The starting design is a nanobody that rests its CDR2 and CDR3 loops against a largely helical site on a UrcA family protein from Sphingomonas.

Target sequence: MLLMLQSAPPAPPPEEEILVLSRKMRLIEVDIKAPRRRGKLVLERCRVTNPTGRPELDAIPCEAARACMLDNPATRKQLSQCVEDKAQVRLDAVVAAWRTAA

Starting nanobody: QVQLVESGGGSVQAGGSLRLSCAASGNISDNMLFGWFRQAPGKEREGVAALYVPYDVAYYADSVKGRFTVSLDNAKNTVYLQMNSLKPEDTALYYCAARHAKFPFLPWFKEVYDYWGQGTQVTVSA

Numbering runs sequentially along each chain, without an antibody scheme. CDR2 lies over target Arg23, Arg26, Leu27 and Glu29. CDR3 supplies hydrophobic contacts through Phe103, Phe105 and Leu106, and salt bridges to target Arg76, Lys77, Glu84 and Asp85.

All structures and binding effects here are computed estimates, not measurements. Each mutant is compared with the parent, the best design so far.

## Mutant 1

Problem: What does Tyr55Leu/Asp114Trp do to the predicted interaction?

Solution: It loosens it greatly, leaving no reliable pose. In the parent, Tyr55 lies against target Arg23, Arg26 and Leu27, and Asp114 pairs with target Lys77. Losing either the broad ring or the charge could be responsible.

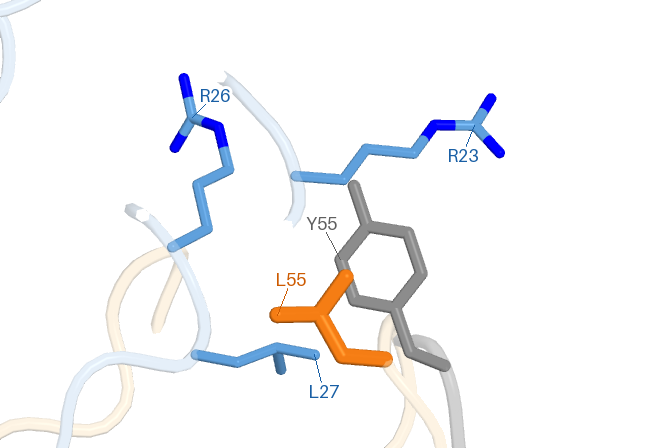
Tyr55Leu is overlaid on the parent's pose by target Arg23, Arg26 and Leu27, with the old side chain gray, the new orange and target residues blue. Here and below, any dashes link polar atoms that lie close in one sampled model; a bond that most other predictions lack is treated as absent in the text.

## Mutant 2

Problem: Is Ala101Asn/Lys102Gln/Val112Ile a good or bad idea for binding?

Solution: Bad; predicted binding drops. Gln102 hydrogen-bonds to target Gln88, but gives up lysine's salt bridge to Asp85 and backbone hydrogen bonds to Arg26 and Glu84. Ile112 only grazes target Ser80, where valine packed, and position 101 stays peripheral. Small gains at Tyr59 and Phe105 apparently cannot compensate.

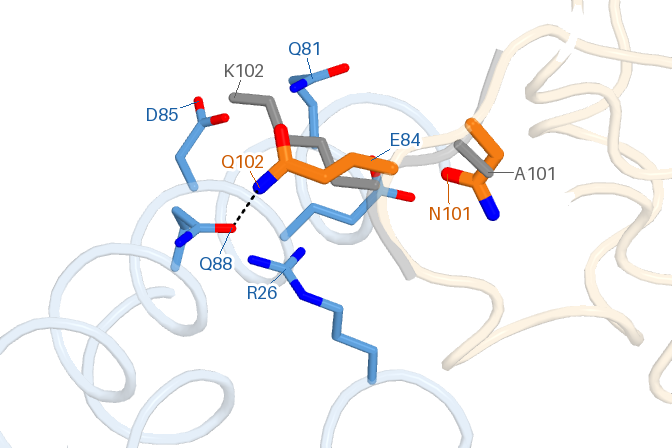
Lys102Gln and Ala101Asn appear with target Arg26, Glu84, Asp85 and Gln88.

## Mutant 3

Problem: True or false: Phe103Gly/Val112Ser is predicted to favor binding.

Solution: False; it strongly disfavors it, and no dependable pose emerges. The parent's Phe103 spans target Met25, Arg26, Glu84, Ala87 and Gln88. Glycine cannot fill that space, which probably matters, although Val112's packing on target Ser80 is also at stake.

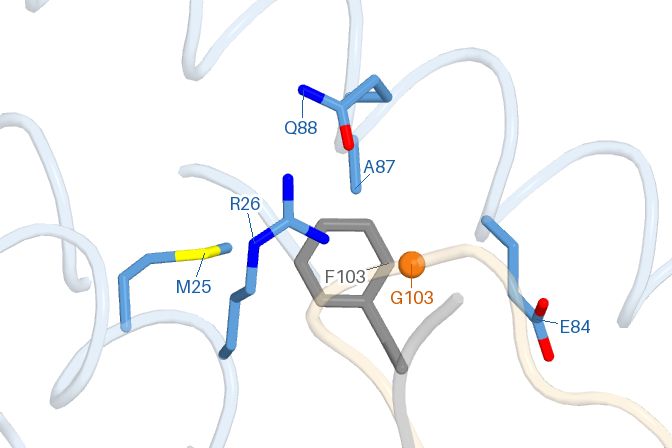
Phe103Gly is overlaid on the parent's pose among target Met25, Arg26, Glu84, Ala87 and Gln88.

## Mutant 4

Problem: Is the predicted effect of Pro107Asn/Phe109Asp on affinity positive, negative or null?

Solution: Positive. Phe109 merely packed against target Arg76; Asp109 keeps that contact and adds a salt bridge, the likeliest source of the gain. Position 107 makes no lasting contact either way, but could affect loop shape, and Phe105 and Glu111 both gain packing. This mutant becomes the parent.

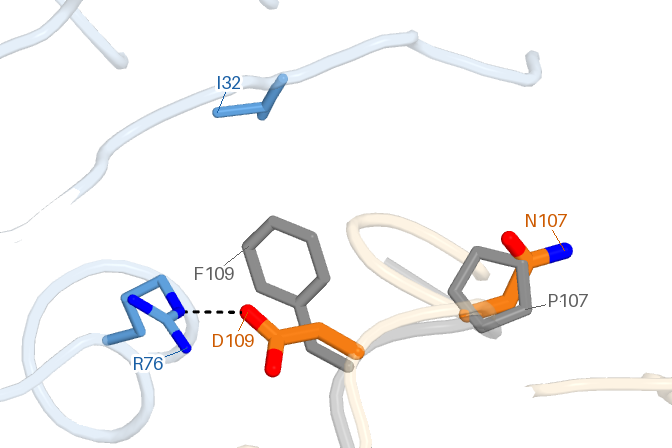
Phe109Asp and Pro107Asn appear with target Ile32 and Arg76.

## Mutant 5

Problem: Does Tyr52Trp/Lys102Pro/Asp114Ile weaken the predicted interaction?

Solution: Yes, severely. Ile114 touches target Lys77 but cannot pair with its charge. Pro102, lacking a backbone NH, hydrogen-bonds to target Arg26 instead of Glu84, and the Asp85 salt bridge goes. Trp52 adds contact with target Arg26, but Tyr55, Tyr59 and Leu106 each lose packing.

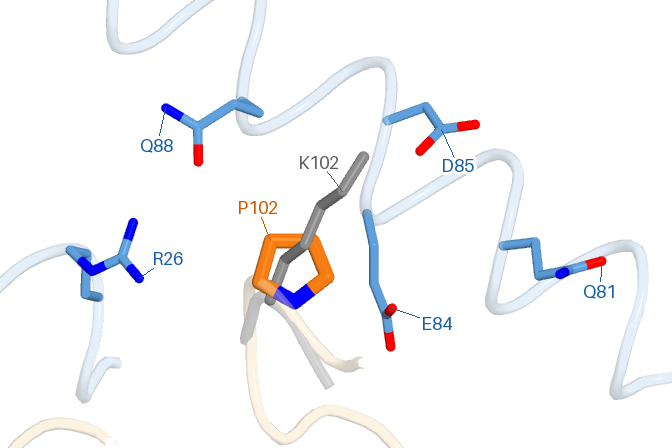
Lys102Pro appears with target Arg26, Glu84, Asp85 and Gln88.

## Mutant 6

Problem: What does Ala101Leu/Asp114Gly do to the predicted interaction?

Solution: It loosens it sharply. Leu101, like alanine, only brushes target Glu84, while Gly114 forfeits the salt bridge to target Lys77. That charge pair is the leading suspect, though Lys102 also loses packing on target Glu84.

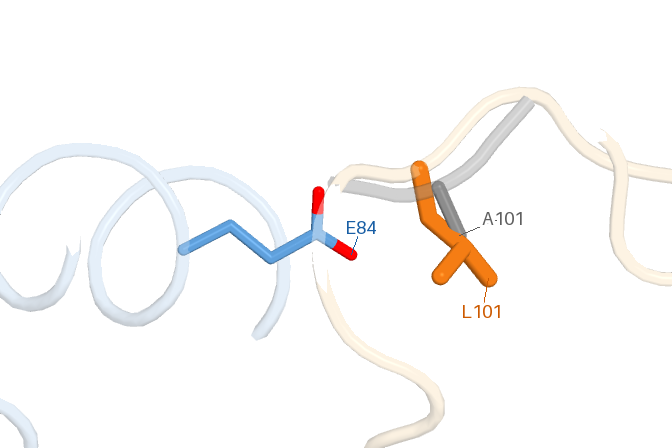
Ala101Leu appears beside target Glu84.

## Mutant 7

Problem: Is Tyr52Trp/Phe103Leu a good or bad idea for binding?

Solution: Bad; predicted affinity falls steeply. Leu103 retains target Arg26 and Glu84 but misses Met25, Ala87 and Gln88, suggesting that a smaller hydrophobic group is insufficient. Trp52 may contribute too, trading packing on target Leu27 for a hydrogen bond to the Arg26 backbone.

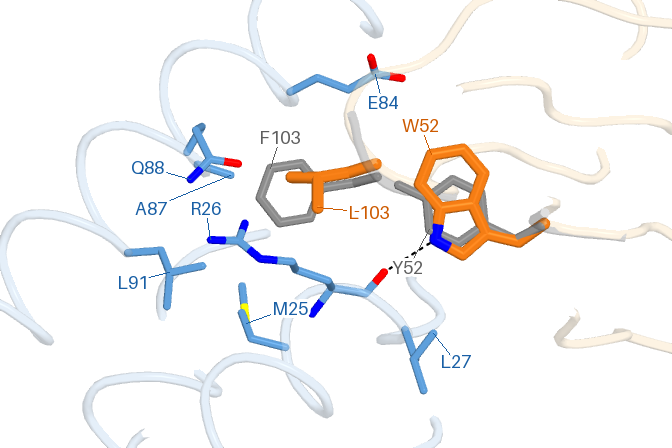
Phe103Leu and Tyr52Trp appear with target Met25, Arg26, Leu27, Glu84, Ala87 and Gln88.

## Mutant 8

Problem: True or false: Tyr55Phe/His100Val/Lys102Leu is predicted to favor binding.

Solution: False; binding is essentially unaffected, and the parent stays. Phe55 preserves tyrosine's contacts, and position 100 remains off the interface. Leu102 loses the bridge to target Asp85 but makes backbone hydrogen bonds to Arg26 and Glu84. Both that bridge and the Tyr55 hydroxyl appear dispensable.

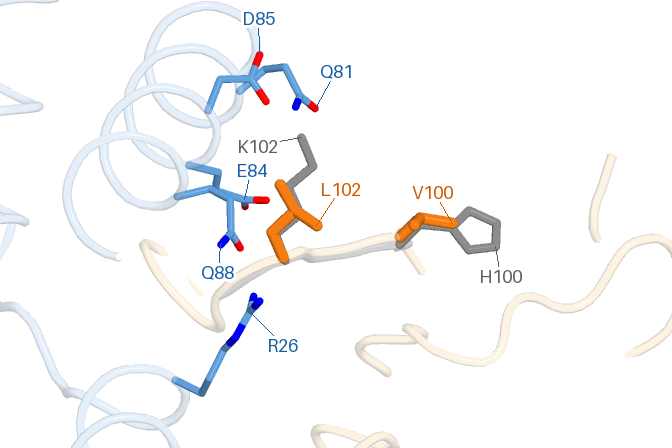
Lys102Leu and His100Val appear with target Arg26, Glu84, Asp85 and Gln88.

## Mutant 9

Problem: Is the predicted effect of Tyr52Phe/Phe105Arg positive, negative or null?

Solution: Negative. Phe105 nestles among target Ile28, Val30, Pro61, Val83, Glu84 and Ala87, whereas Arg105 manages only a backbone hydrogen bond with Val30. A charge probably suits this mostly nonpolar patch poorly. Phe52 keeps tyrosine's contact with target Leu27.

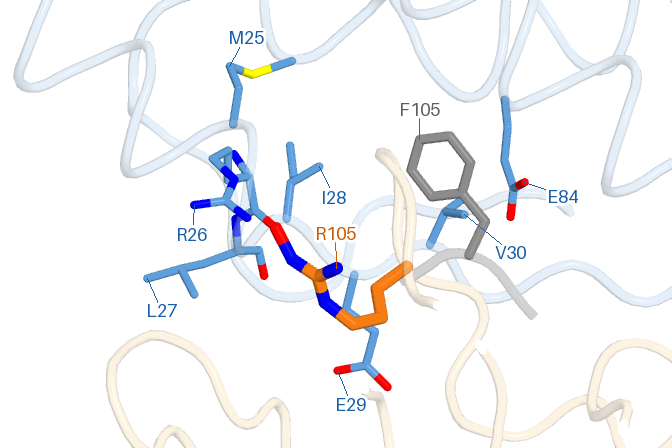
Phe105Arg appears with target Ile28, Val30 and Glu84.

## Mutant 10

Problem: Does Tyr55Trp/Tyr59Trp weaken the predicted interaction?

Solution: Yes. Trp55 reaches no new partners. Trp59 gives up a hydrogen bond to the target Leu27 backbone, while gaining packing there and a hydrogen bond to Glu29. Lys102 and Phe105 lose packing on target Glu84, so the larger rings may shift the fit.

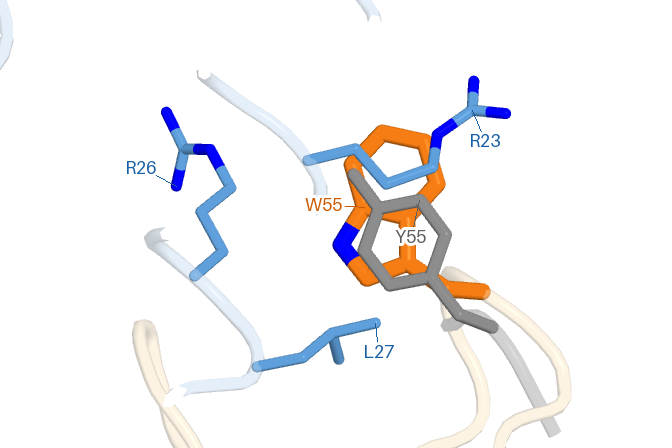
Tyr55Trp appears with target Arg23, Arg26 and Leu27.

## Mutant 11

Problem: What does Leu106His/Val112Thr do to the predicted interaction?

Solution: Nothing notable, so the parent stays. His106 still packs against target Ile32 and Ser80, and Thr112 against Ser80. Both positions seem to accept some polarity when the side chain stays similar in size.

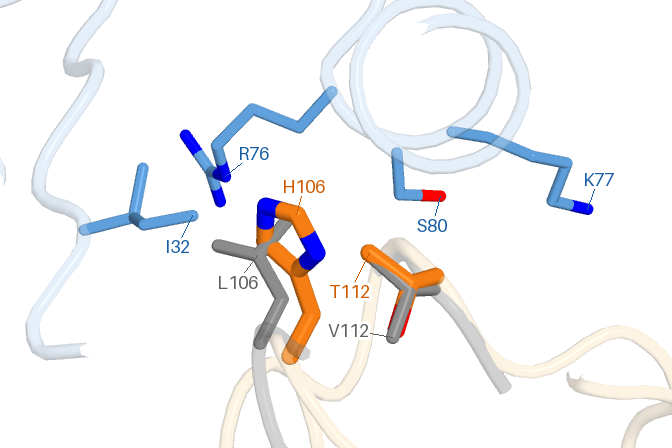
Leu106His and Val112Thr appear with target Ile32, Arg76, Lys77 and Ser80.

## Mutant 12

Problem: Is Val57Met/Tyr59Asn/Phe103Ser a good or bad idea for binding?

Solution: Bad; predicted binding plunges, and the pose becomes uncertain. Small, polar serine is unlikely to replace Phe103's broad packing. The other swaps alter residues that contact target Leu27 and Glu29, so the blame cannot be assigned.

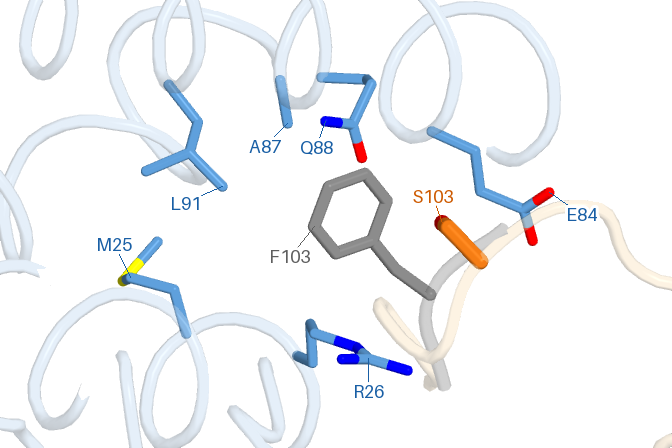
Phe103Ser appears with target Met25, Arg26, Glu84, Ala87, Gln88 and Leu91.

## Mutant 13

Problem: True or false: Glu111Asp/Val112Asp is predicted to favor binding.

Solution: False; it strongly disfavors it. The shorter Asp111 loses its salt bridge to target Arg76. Asp112 forms one instead, and hydrogen-bonds to target Ser80 where valine packed. These contacts hardly explain so large a loss; crowding of acidic groups near Asp109 is one possibility.

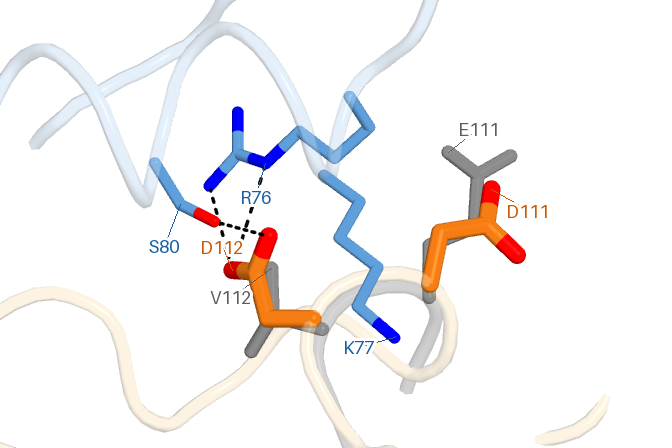
Val112Asp and Glu111Asp appear with target Arg76, Lys77 and Ser80.

## Mutant 14

Problem: Is the predicted effect of Lys102Ala/Phe103Lys positive, negative or null?

Solution: Strongly negative, with no trustworthy pose. Position 102 has already tolerated losing its charge, so suspicion falls on Lys103, a flexible, charged chain replacing the ring between target Met25 and Ala87.

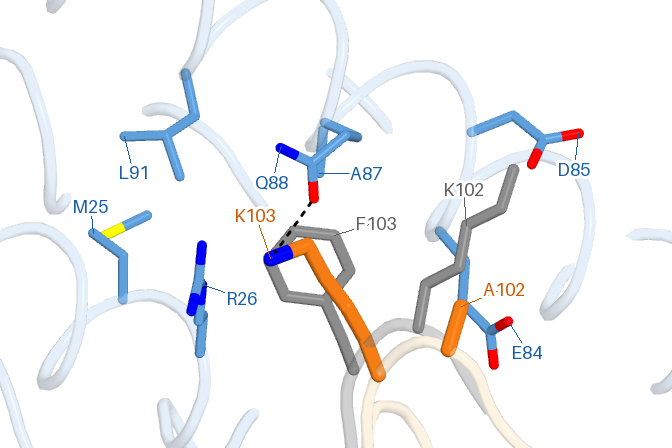
Phe103Lys and Lys102Ala appear with target Met25, Arg26, Glu84, Asp85 and Ala87.

## Mutant 15

Problem: Does Asp109Phe/Glu111Met weaken the predicted interaction?

Solution: Yes, drastically, and the model finds no convincing pose. Both acids that pair with target Arg76 are gone. The starting design docked with Phe109 while Glu111 was present, suggesting that this arginine needs at least one acidic partner.

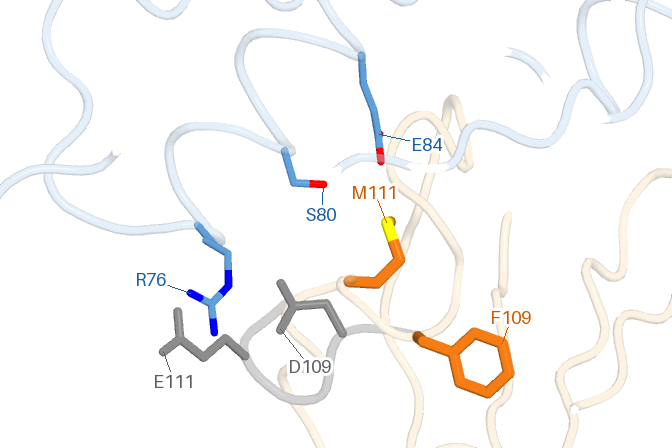
Glu111Met and Asp109Phe are overlaid on the parent's pose near target Arg76, Ser80 and Glu84.

## Mutant 16

Problem: What does Arg99Lys/Leu106Phe do to the predicted interaction?

Solution: It tightens it. Lys99 preserves the salt bridge to target Glu84. Phe106 keeps leucine's contacts with target Ile32 and Ser80 and extends to Leu79 and Val83, so fuller hydrophobic packing is the likely reason. This mutant becomes the parent.

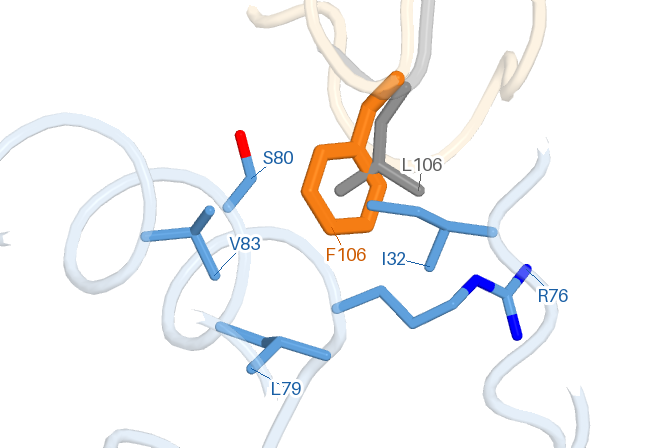
Leu106Phe appears with target Ile32, Leu79, Ser80 and Val83.

## Mutant 17

Problem: Is Tyr55Gln/Phe105Tyr a good or bad idea for binding?

Solution: Bad; predicted binding drops. Gln55 loses the ring's contact with target Arg26. Tyr105 keeps phenylalanine's partners but brings a hydroxyl to a nonpolar patch, and neighboring Phe103 loses target Met25. Either swap could be costly.

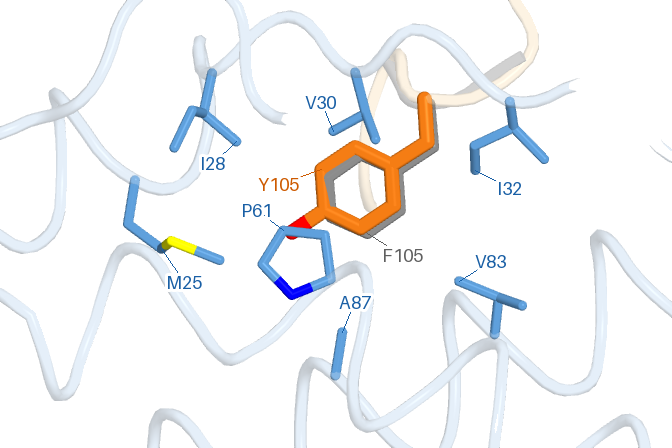
Phe105Tyr appears with target Met25, Ile28, Val30, Pro61, Val83 and Ala87.

## Mutant 18

Problem: True or false: Val57Gly/His100Thr/Lys102Leu is predicted to favor binding.

Solution: True. Leu102 keeps the backbone hydrogen bonds to target Arg26 and Glu84, trading the Asp85 bridge for packing on Glu84. Gly57 nearly lets go of target Leu27, Tyr52 moves from Leu27 to Arg26, and Thr100 makes no persistent contact. Lys102Leu also appeared in a neutral mutant, so no single swap earns the credit. All three are kept.

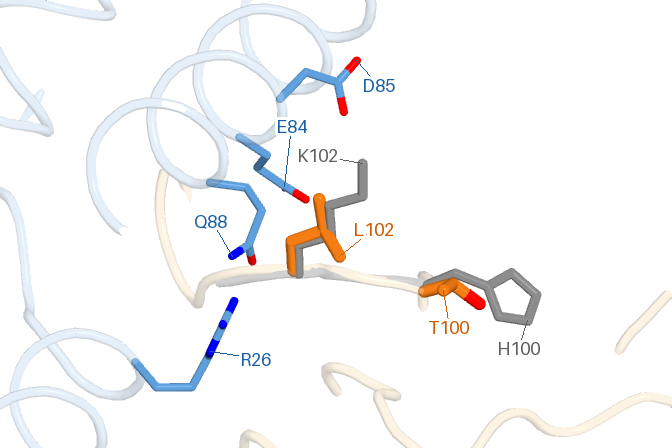
Lys102Leu and His100Thr appear with target Arg26, Glu84, Asp85 and Gln88.

## What the target wants

Mutant 18 is the best design overall, carrying Val57Gly/Arg99Lys/His100Thr/Lys102Leu/Leu106Phe/Pro107Asn/Phe109Asp. Its modelled interface is confident, and it is predicted to bind far better than the starting design.

Final nanobody: QVQLVESGGGSVQAGGSLRLSCAASGNISDNMLFGWFRQAPGKEREGVAALYVPYDGAYYADSVKGRFTVSLDNAKNTVYLQMNSLKPEDTALYYCAAKTALFPFFNWDKEVYDYWGQGTQVTVSA

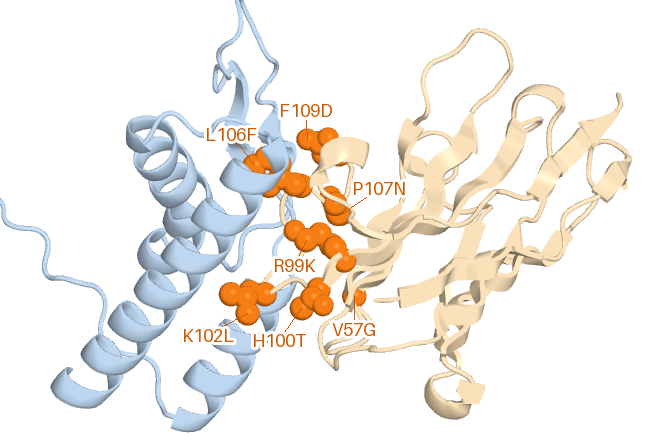
The final complex shows the target in pale blue, the binder in pale orange and side chains that differ from the start as orange spheres.

The predictions favor a hydrophobic center of phenylalanines at binder positions 103, 105 and 106, covering target Met25, Ile28, Val30, Ile32, Leu79, Val83 and Ala87. Around it they favor complementary charges: Asp109 and Glu111 for target Arg76, Asp114 for target Lys77, and a basic residue at 99 for target Glu84.

Binder position 102 seems to need its backbone hydrogen bonds more than a charge, and 112 suits a compact valine or threonine. In CDR2, the predictions favor tyrosine or phenylalanine at 55 and retaining Tyr52 and Tyr59 near target Arg26, Leu27 and Glu29.

Although every swap was tested alongside others, the predictions argue against replacing Phe103, making 105 more polar, removing or shortening the acids at 111 and 114, and putting tryptophan at 52, 55 or 59.